# A nanobody against bacterial 7,8-dihydroneopterin aldolase

Our target is 7,8-dihydroneopterin aldolase, a bacterial enzyme of folate synthesis: MGVIRIHNMSFFGYHGVSQAEKEIGKRYTVDIELAYDTRKASVSDDLRDTINYEDVYRAVGELVTRNTFHLTETLAERIAQAVFETFEPVGLRVKVRKNNPPFPGNLDYIEIETTRGEI

Our starting binder is this nanobody: QVQLQESGGGLVQAGGSLRLSCAASGRDSNLIIMGWFRQAPGKEREFVTAIFSNGGRTNYADSVKGRFTISRDNAKNTAYLQMNSLKPEDTAVYYCAGAYLGPGLSEEEAEYWGQGTQVTVSS

This is the structural model for those sequences.
């Protein structure tokens, strides 16, 4: 059992409930961890038998940049669902960070974590 | 900004073979899922086959299993469809399609489409 970790994938997105969030946008950062069986890839030494992290990066980018959701939870769940269905890992962890959330508070970001499978 | 261009269509006798190519170009053209649909005259466009970027995961419509083989060359961003034992009912416009996401390639999941190439199988 092995894990690929992709850290701090950064994309600009237009998510949120307010009209300002949907028009102005925000930077979102995403972490992904994929657990998969490395035995087949280690025997073949073939990229076709592993999960291609460049493909994961592009898939996440499409979801963040080409959709508009009200909740960060929805974005995180959609990323998890799509990545799990597309790449079929044994387990998946997704963290989505919404930087500079729009409320009268003093914090850097809100982070939503969701998982699929065994991780 | 992904553009798909089919080639290799034409006229072939029943029982013959033909190989289609679909080249992807443009910004971020490394699609995760590539494949073909076809549309015969007067019919709805139907799924033919799809292949994932890892090369090992493929789907085929029942009507083409055993006769058609999809492959891809990720270095060239190109998918290939080898069509063997062609029948007159395989006559159609073949459309390349692609996507970044999903458990397969459906007409709803396809994000990019080629312009199509005609395949005509004479009896």
């Amino acid at each position: 059992m092995g894990v690929i970790r992709i850290h701090n994938m950064s994309f600009f997105g237009y998510h949120g409930v307010s009209q300002a969030e949907k028009e102005i946008g925000k930077r979102y950062t995403v972490d992904i961890e994929l657990a998969y069986d490395t035995r087949k890839a280690s025997v073949s030494d073939d990229l076709r038998d592993t999960i291609n992290y460049e493909d994961v990066y592009r898939a996440v980018g499409e979801l963040v940049t080409r959709n508009t959701f009200h909740l960060t939870e929805t974005l995180a769940e959609r990323i998890a669902q799509a990545v799990f269905e597309t790449f079929e890992p044994v387990g998946l962890r997704v963290k989505v960070r919404k930087n500079n959330p729009p409320f009268p508070g003093n914090l850097d970001y809100i982070e939503i974590e969701t998982t699929r499978g065994e991780i | 900004q992904v553009q798909l261009q089919e080639s290799g269509g034409g006229l072939v006798q029943a029982g013959g073979s033909l190989r289609l190519s679909c080249a992807a170009s443009g910004r971020d053209s490394n699609l995760i899922i590539m494949g073909w649909f076809r549309q015969a005259p007067g019919k709805e466009r139907e799924f033919v086959t799809a292949i994932f970027s890892n090369g090992g995961r493929t789907n085929y419509a029942d009507s083409v299993k055993g006769r058609f083989t999809i492959s891809r060359d990720n270095a060239k961003n190109t998918a290939y469809l080898q069509m063997n034992s062609l029948k007159p009912e395989d006559t159609a416009v073949y459309y390349c399609a692609g996507a970044y996401l999903g458990p397969g390639l459906s007409e709803e999941e396809a994000e990019y489409w080629g312009q199509g190439t005609q395949v005509t199988v004479s009896s």

The site we'll look at is mostly helical, taking in the target's R48, the stretch from D55 to R66, and A82 to F87, with loop residues T50, N52, N67 and E88 alongside. Numbering is sequential along each chain rather than by antibody convention, and every edit is to the binder.

Every structure and outcome here is computed, and none is measured. We begin without a reliable model of how the nanobody sits on the target, and compare each design with the running best.

## The CDR1 and CDR2 loops

We start with R57T, which is flagged as a predicted affinity loss. A long, positive CDR2 side chain becomes short and neutral. Neither version docks convincingly, so I can't point to a lost contact.

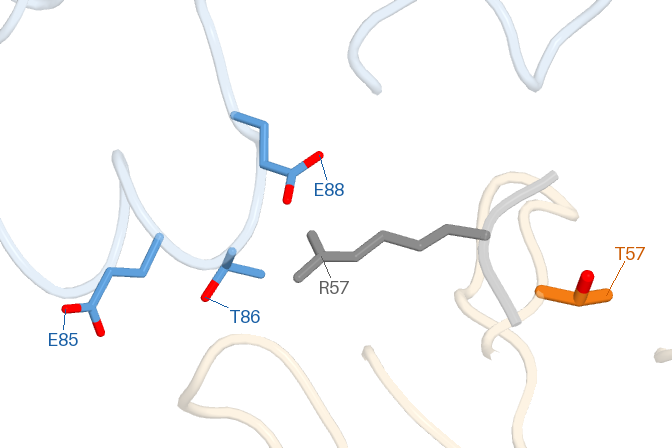
R57T by target E85, T86 and E88, with the old side chain gray, the new one orange and target residues blue. In every panel, a dashed line is a polar contact in that particular model; the text goes by what most predictions agree on, which may be fewer bonds.

For S53T, the predicted call is worse. Threonine keeps the hydroxyl and adds a methyl group, but the binder's position stays too uncertain to say why that matters.

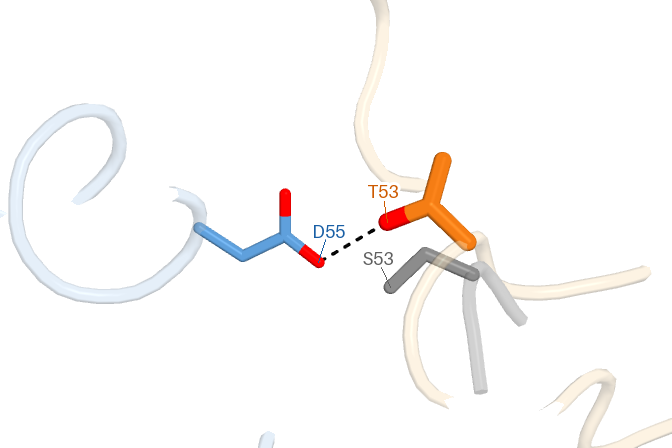
S53T with target D55.

Relative to the running best, I32L+G55F weakens the modelled association. It moves a side-chain branch in CDR1 and puts a bulky ring on a flexible CDR2 glycine. With no settled complex, either edit could be responsible.

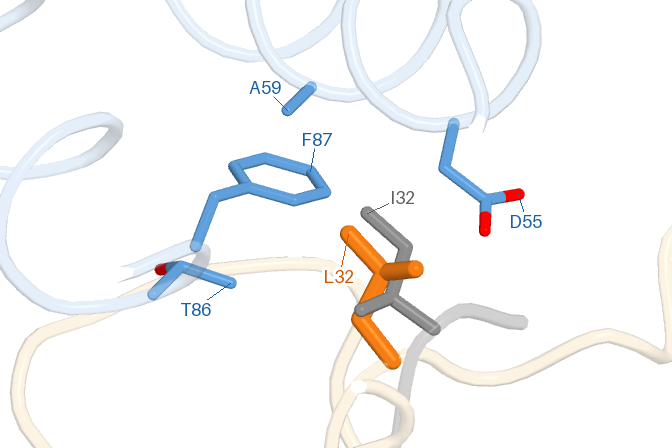
I32L with target D55, A59, T86 and F87.

The D28Q+N30E design seems to have lower predicted affinity. In effect, a negative charge moves along CDR1 and both side chains lengthen. There are no dependable contacts to explain the result.

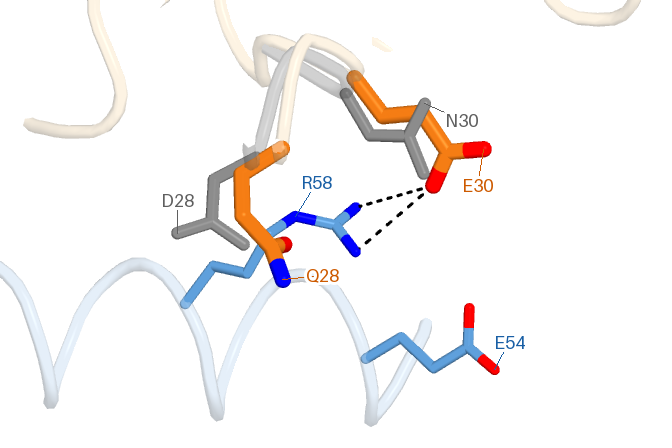
D28Q+N30E with target E54 and R58.

F52V+S53A gets flagged for a predicted loss of affinity. CDR2 gives up an aromatic ring and a hydroxyl. That may leave less to bind with, though the placement remains unresolved.

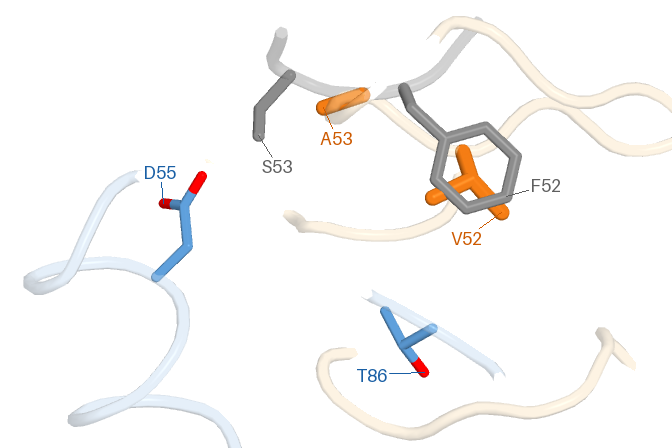
F52V+S53A with target D55 and T86.

With N54H, the prediction is about the same as the running best. Amide and imidazole can both form hydrogen bonds, but neither gives us a trustworthy complex. We keep the asparagine.

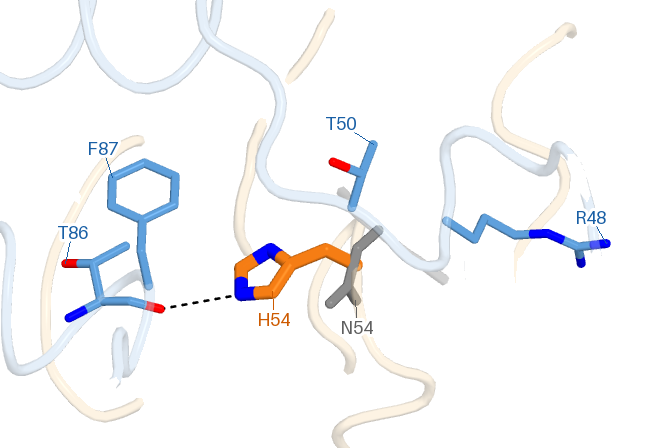
N54H with target R48, T50, T86 and F87.

## CDR3 and its neighbours

F52D+P103L is predicted to weaken the association. A hydrophobic CDR2 ring becomes an acid, while CDR3 loses a proline's rigidity. The docking is still uncertain, and we can't separate the effects.

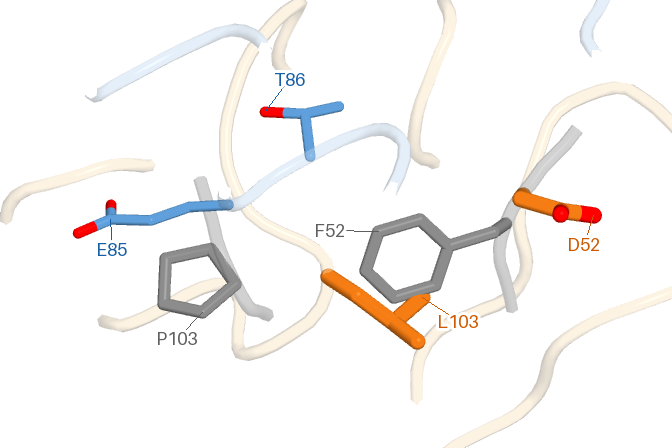
F52D+P103L with target E85 and T86.

For G102S, predicted affinity appears lower. Glycine allows backbone angles that other residues find costly, so serine may restrict CDR3, although we have no firm contacts to check that against.

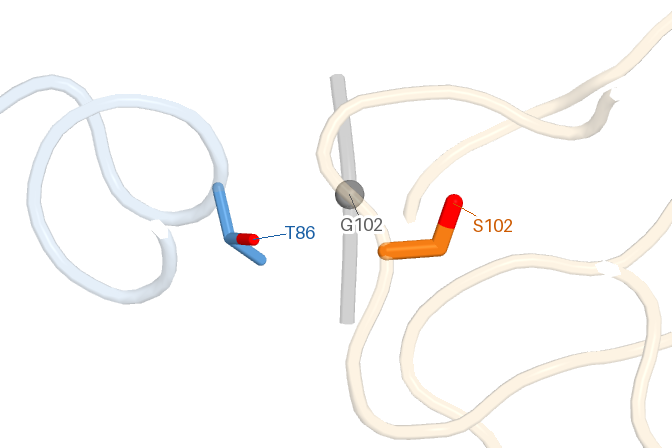
G102S with target T86.

The flag on N54Y+Y100P is a possible affinity loss in the model. CDR2 gains a ring, and CDR3 trades one for a backbone constraint. Without a credible complex, the cause stays open.

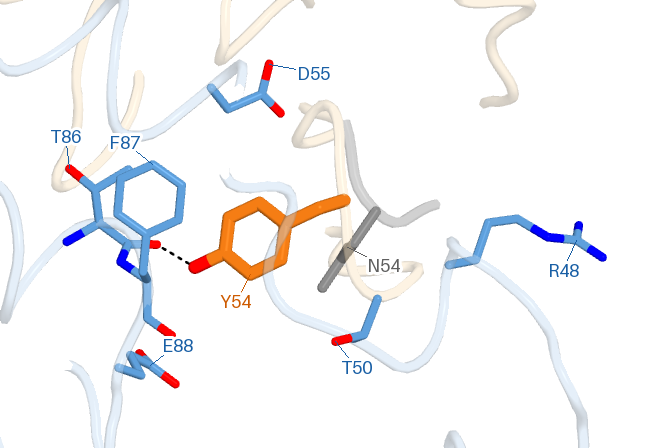
N54Y with target R48, T50, D55, T86, F87 and E88.

For L105K+E111K, the predicted call is better, and the nanobody now takes up a defined position. Binder K111 lies against target E62 and R66 and forms a salt bridge with E62, while K105 makes no lasting contact with the target.

A glutamate at 111 would presumably be repelled by E62, so the charge reversal is a tempting explanation. But the edits arrive together, and neither can claim the credit alone. We carry both forward as the running best.

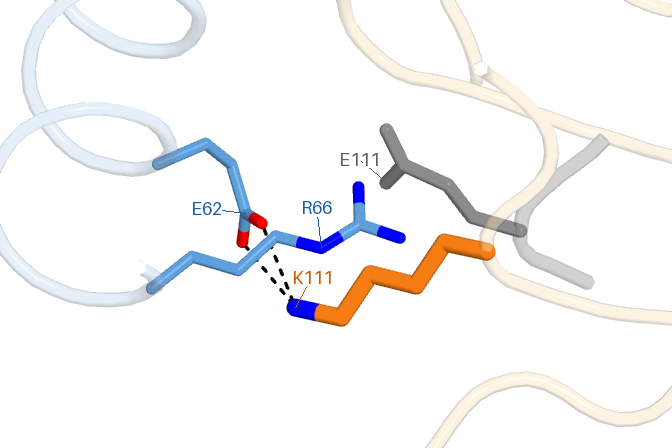
E111K with target E62 and R66.

## Around the target's E62 and T86

Relative to that new running best, G102Y greatly weakens the predicted association. The binder's G102 hydrogen-bonds through its backbone to target T86, and with tyrosine there, the model no longer places the binder reliably. Serine also fared worse, so I infer that this spot needs glycine's small size or its backbone freedom.

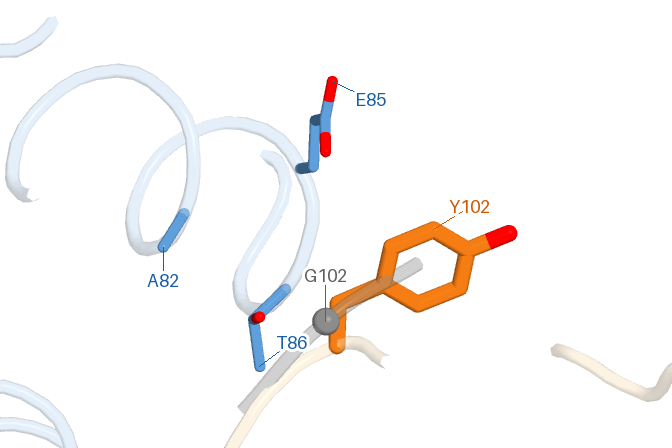
G102Y with target A82, E85 and T86.

Y100E+G102W seems to have far lower predicted affinity. In the running best, binder Y100 rests against target R58 and E62, while G102 bonds to T86. After the edits, no clear arrangement survives. An acid near E62 could be repelled, and tryptophan could crowd the loop, but we can't apportion the blame.

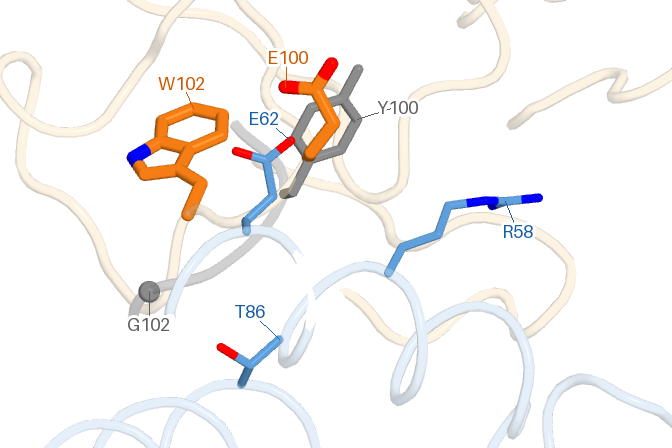
Y100E+G102W with target R58, E62 and T86.

Y100H+G102P is flagged for a large predicted affinity loss, and the docking again becomes uncertain. Histidine offers a smaller ring to target R58 and E62, and proline constrains the backbone that bonded to T86. Glycine's loss might be enough by itself, so this doesn't prove that tyrosine is required.

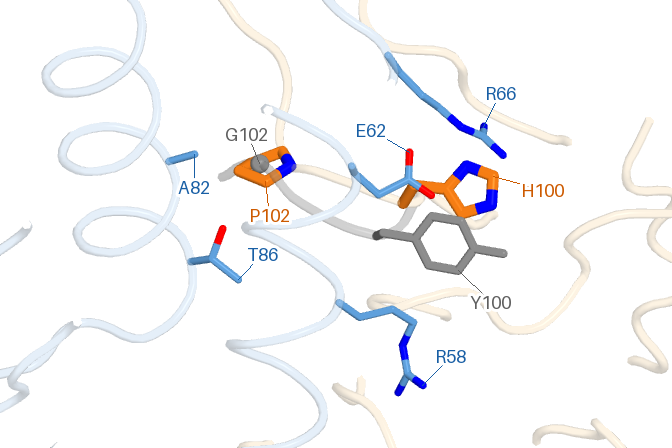
Y100H+G102P with target R58, E62, R66, A82 and T86.

On N54R+A110E, the computed call is far worse. Beforehand, binder N54 hydrogen-bonds to the backbone of target T50, and the backbone of binder A110 bonds to target R66. Afterwards we have no dependable complex. Longer, charged side chains may disturb either contact, but neither edit is tested alone.

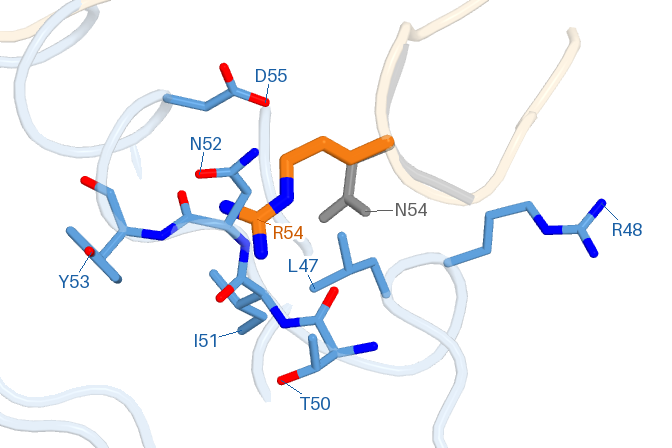
N54R laid onto the earlier design's pose, with target L47, R48, T50, I51, N52, Y53 and D55.

L101Y strengthens the modelled association relative to the running best. The binder's leucine touches target E62. Tyrosine keeps that contact and also reaches L63 and A82, so the larger ring probably covers hydrophobic surface that leucine leaves unused. This edit comes alone, so it earns the credit, and we keep it.

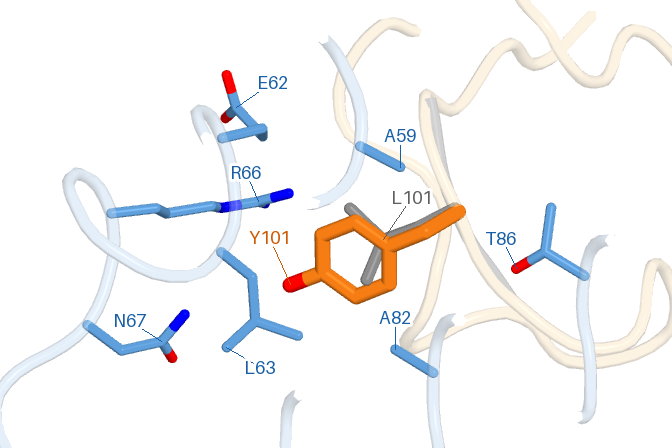
L101Y with target A59, E62, L63, R66, N67, A82 and T86.

## Around the target's D55 and E85

The S53R+E108D design appears to have higher predicted affinity. Binder S53 hydrogen-bonds to target D55, and arginine turns that into a salt bridge, though it also comes close to the positive charge of target R58. Binder position 108 has no persistent target contact with either acid.

Charge pairing plausibly outweighs the repulsion, and it is something the earlier threonine and alanine couldn't offer. Still, we can't exclude an indirect effect of the shorter D108. Both edits go forward.

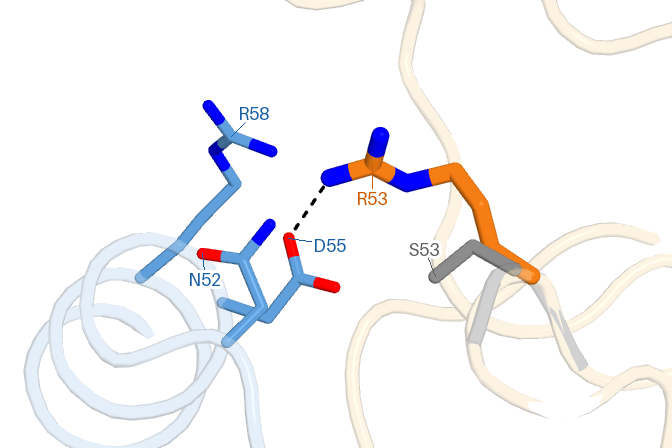
S53R with target N52, D55 and R58.

P103T is flagged as a predicted affinity gain, and we keep it. Proline and threonine both sit against target E85, so the contacts don't explain the difference. Perhaps a small polar side chain suits this acidic neighbour. The earlier leucine came paired with F52D, so it tells us little.

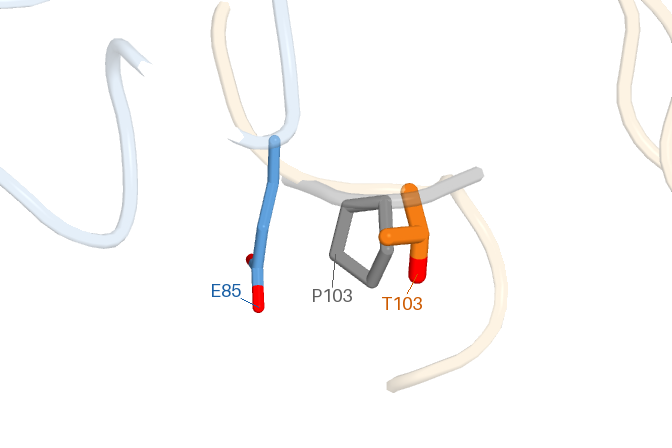
P103T with target E85.

## The whole interface

The overall best design carries S53R+L101Y+P103T+L105K+E108D+E111K. It is predicted to bind far better than the start, with a confidently modelled interface, and here is its sequence: QVQLQESGGGLVQAGGSLRLSCAASGRDSNLIIMGWFRQAPGKEREFVTAIFRNGGRTNYADSVKGRFTISRDNAKNTAYLQMNSLKPEDTAVYYCAGAYYGTGKSEDEAKYWGQGTQVTVSS

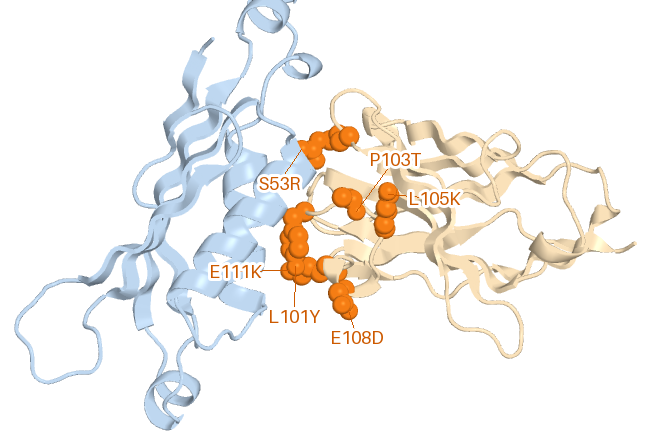
The whole final complex, with the target pale blue, the binder pale orange and side chains that differ from the start as orange spheres.

So what does this target want? The predictions favor positive binder side chains facing its acids: K111 at E62, R53 at D55, and R57 at E88. Binder R57 also hydrogen-bonds to the backbone of target E85 and T86, which may explain in hindsight why threonine fared worse there.

They also favor broad side chains lying against the helices. Binder Y101 covers target E62, L63 and A82, and Y100 lies along R58 and E62. Binder F52 meets target T86, and I32 meets D55. Of these, only Y101 is supported by an isolated edit.

In CDR3, the predictions favor glycine at 102, with its backbone bond to target T86, followed by a small threonine against E85. Binder E109 remains near that same E85, a possible repulsion that no design here tests.

What they disfavor most consistently is replacing G102, since every design that does so fares worse. They also argue against shortening R57 to threonine and, less cleanly because the edits come in pairs, against giving up the binder's rings at 52 and 100 or putting long, charged side chains at 54 and 110 together.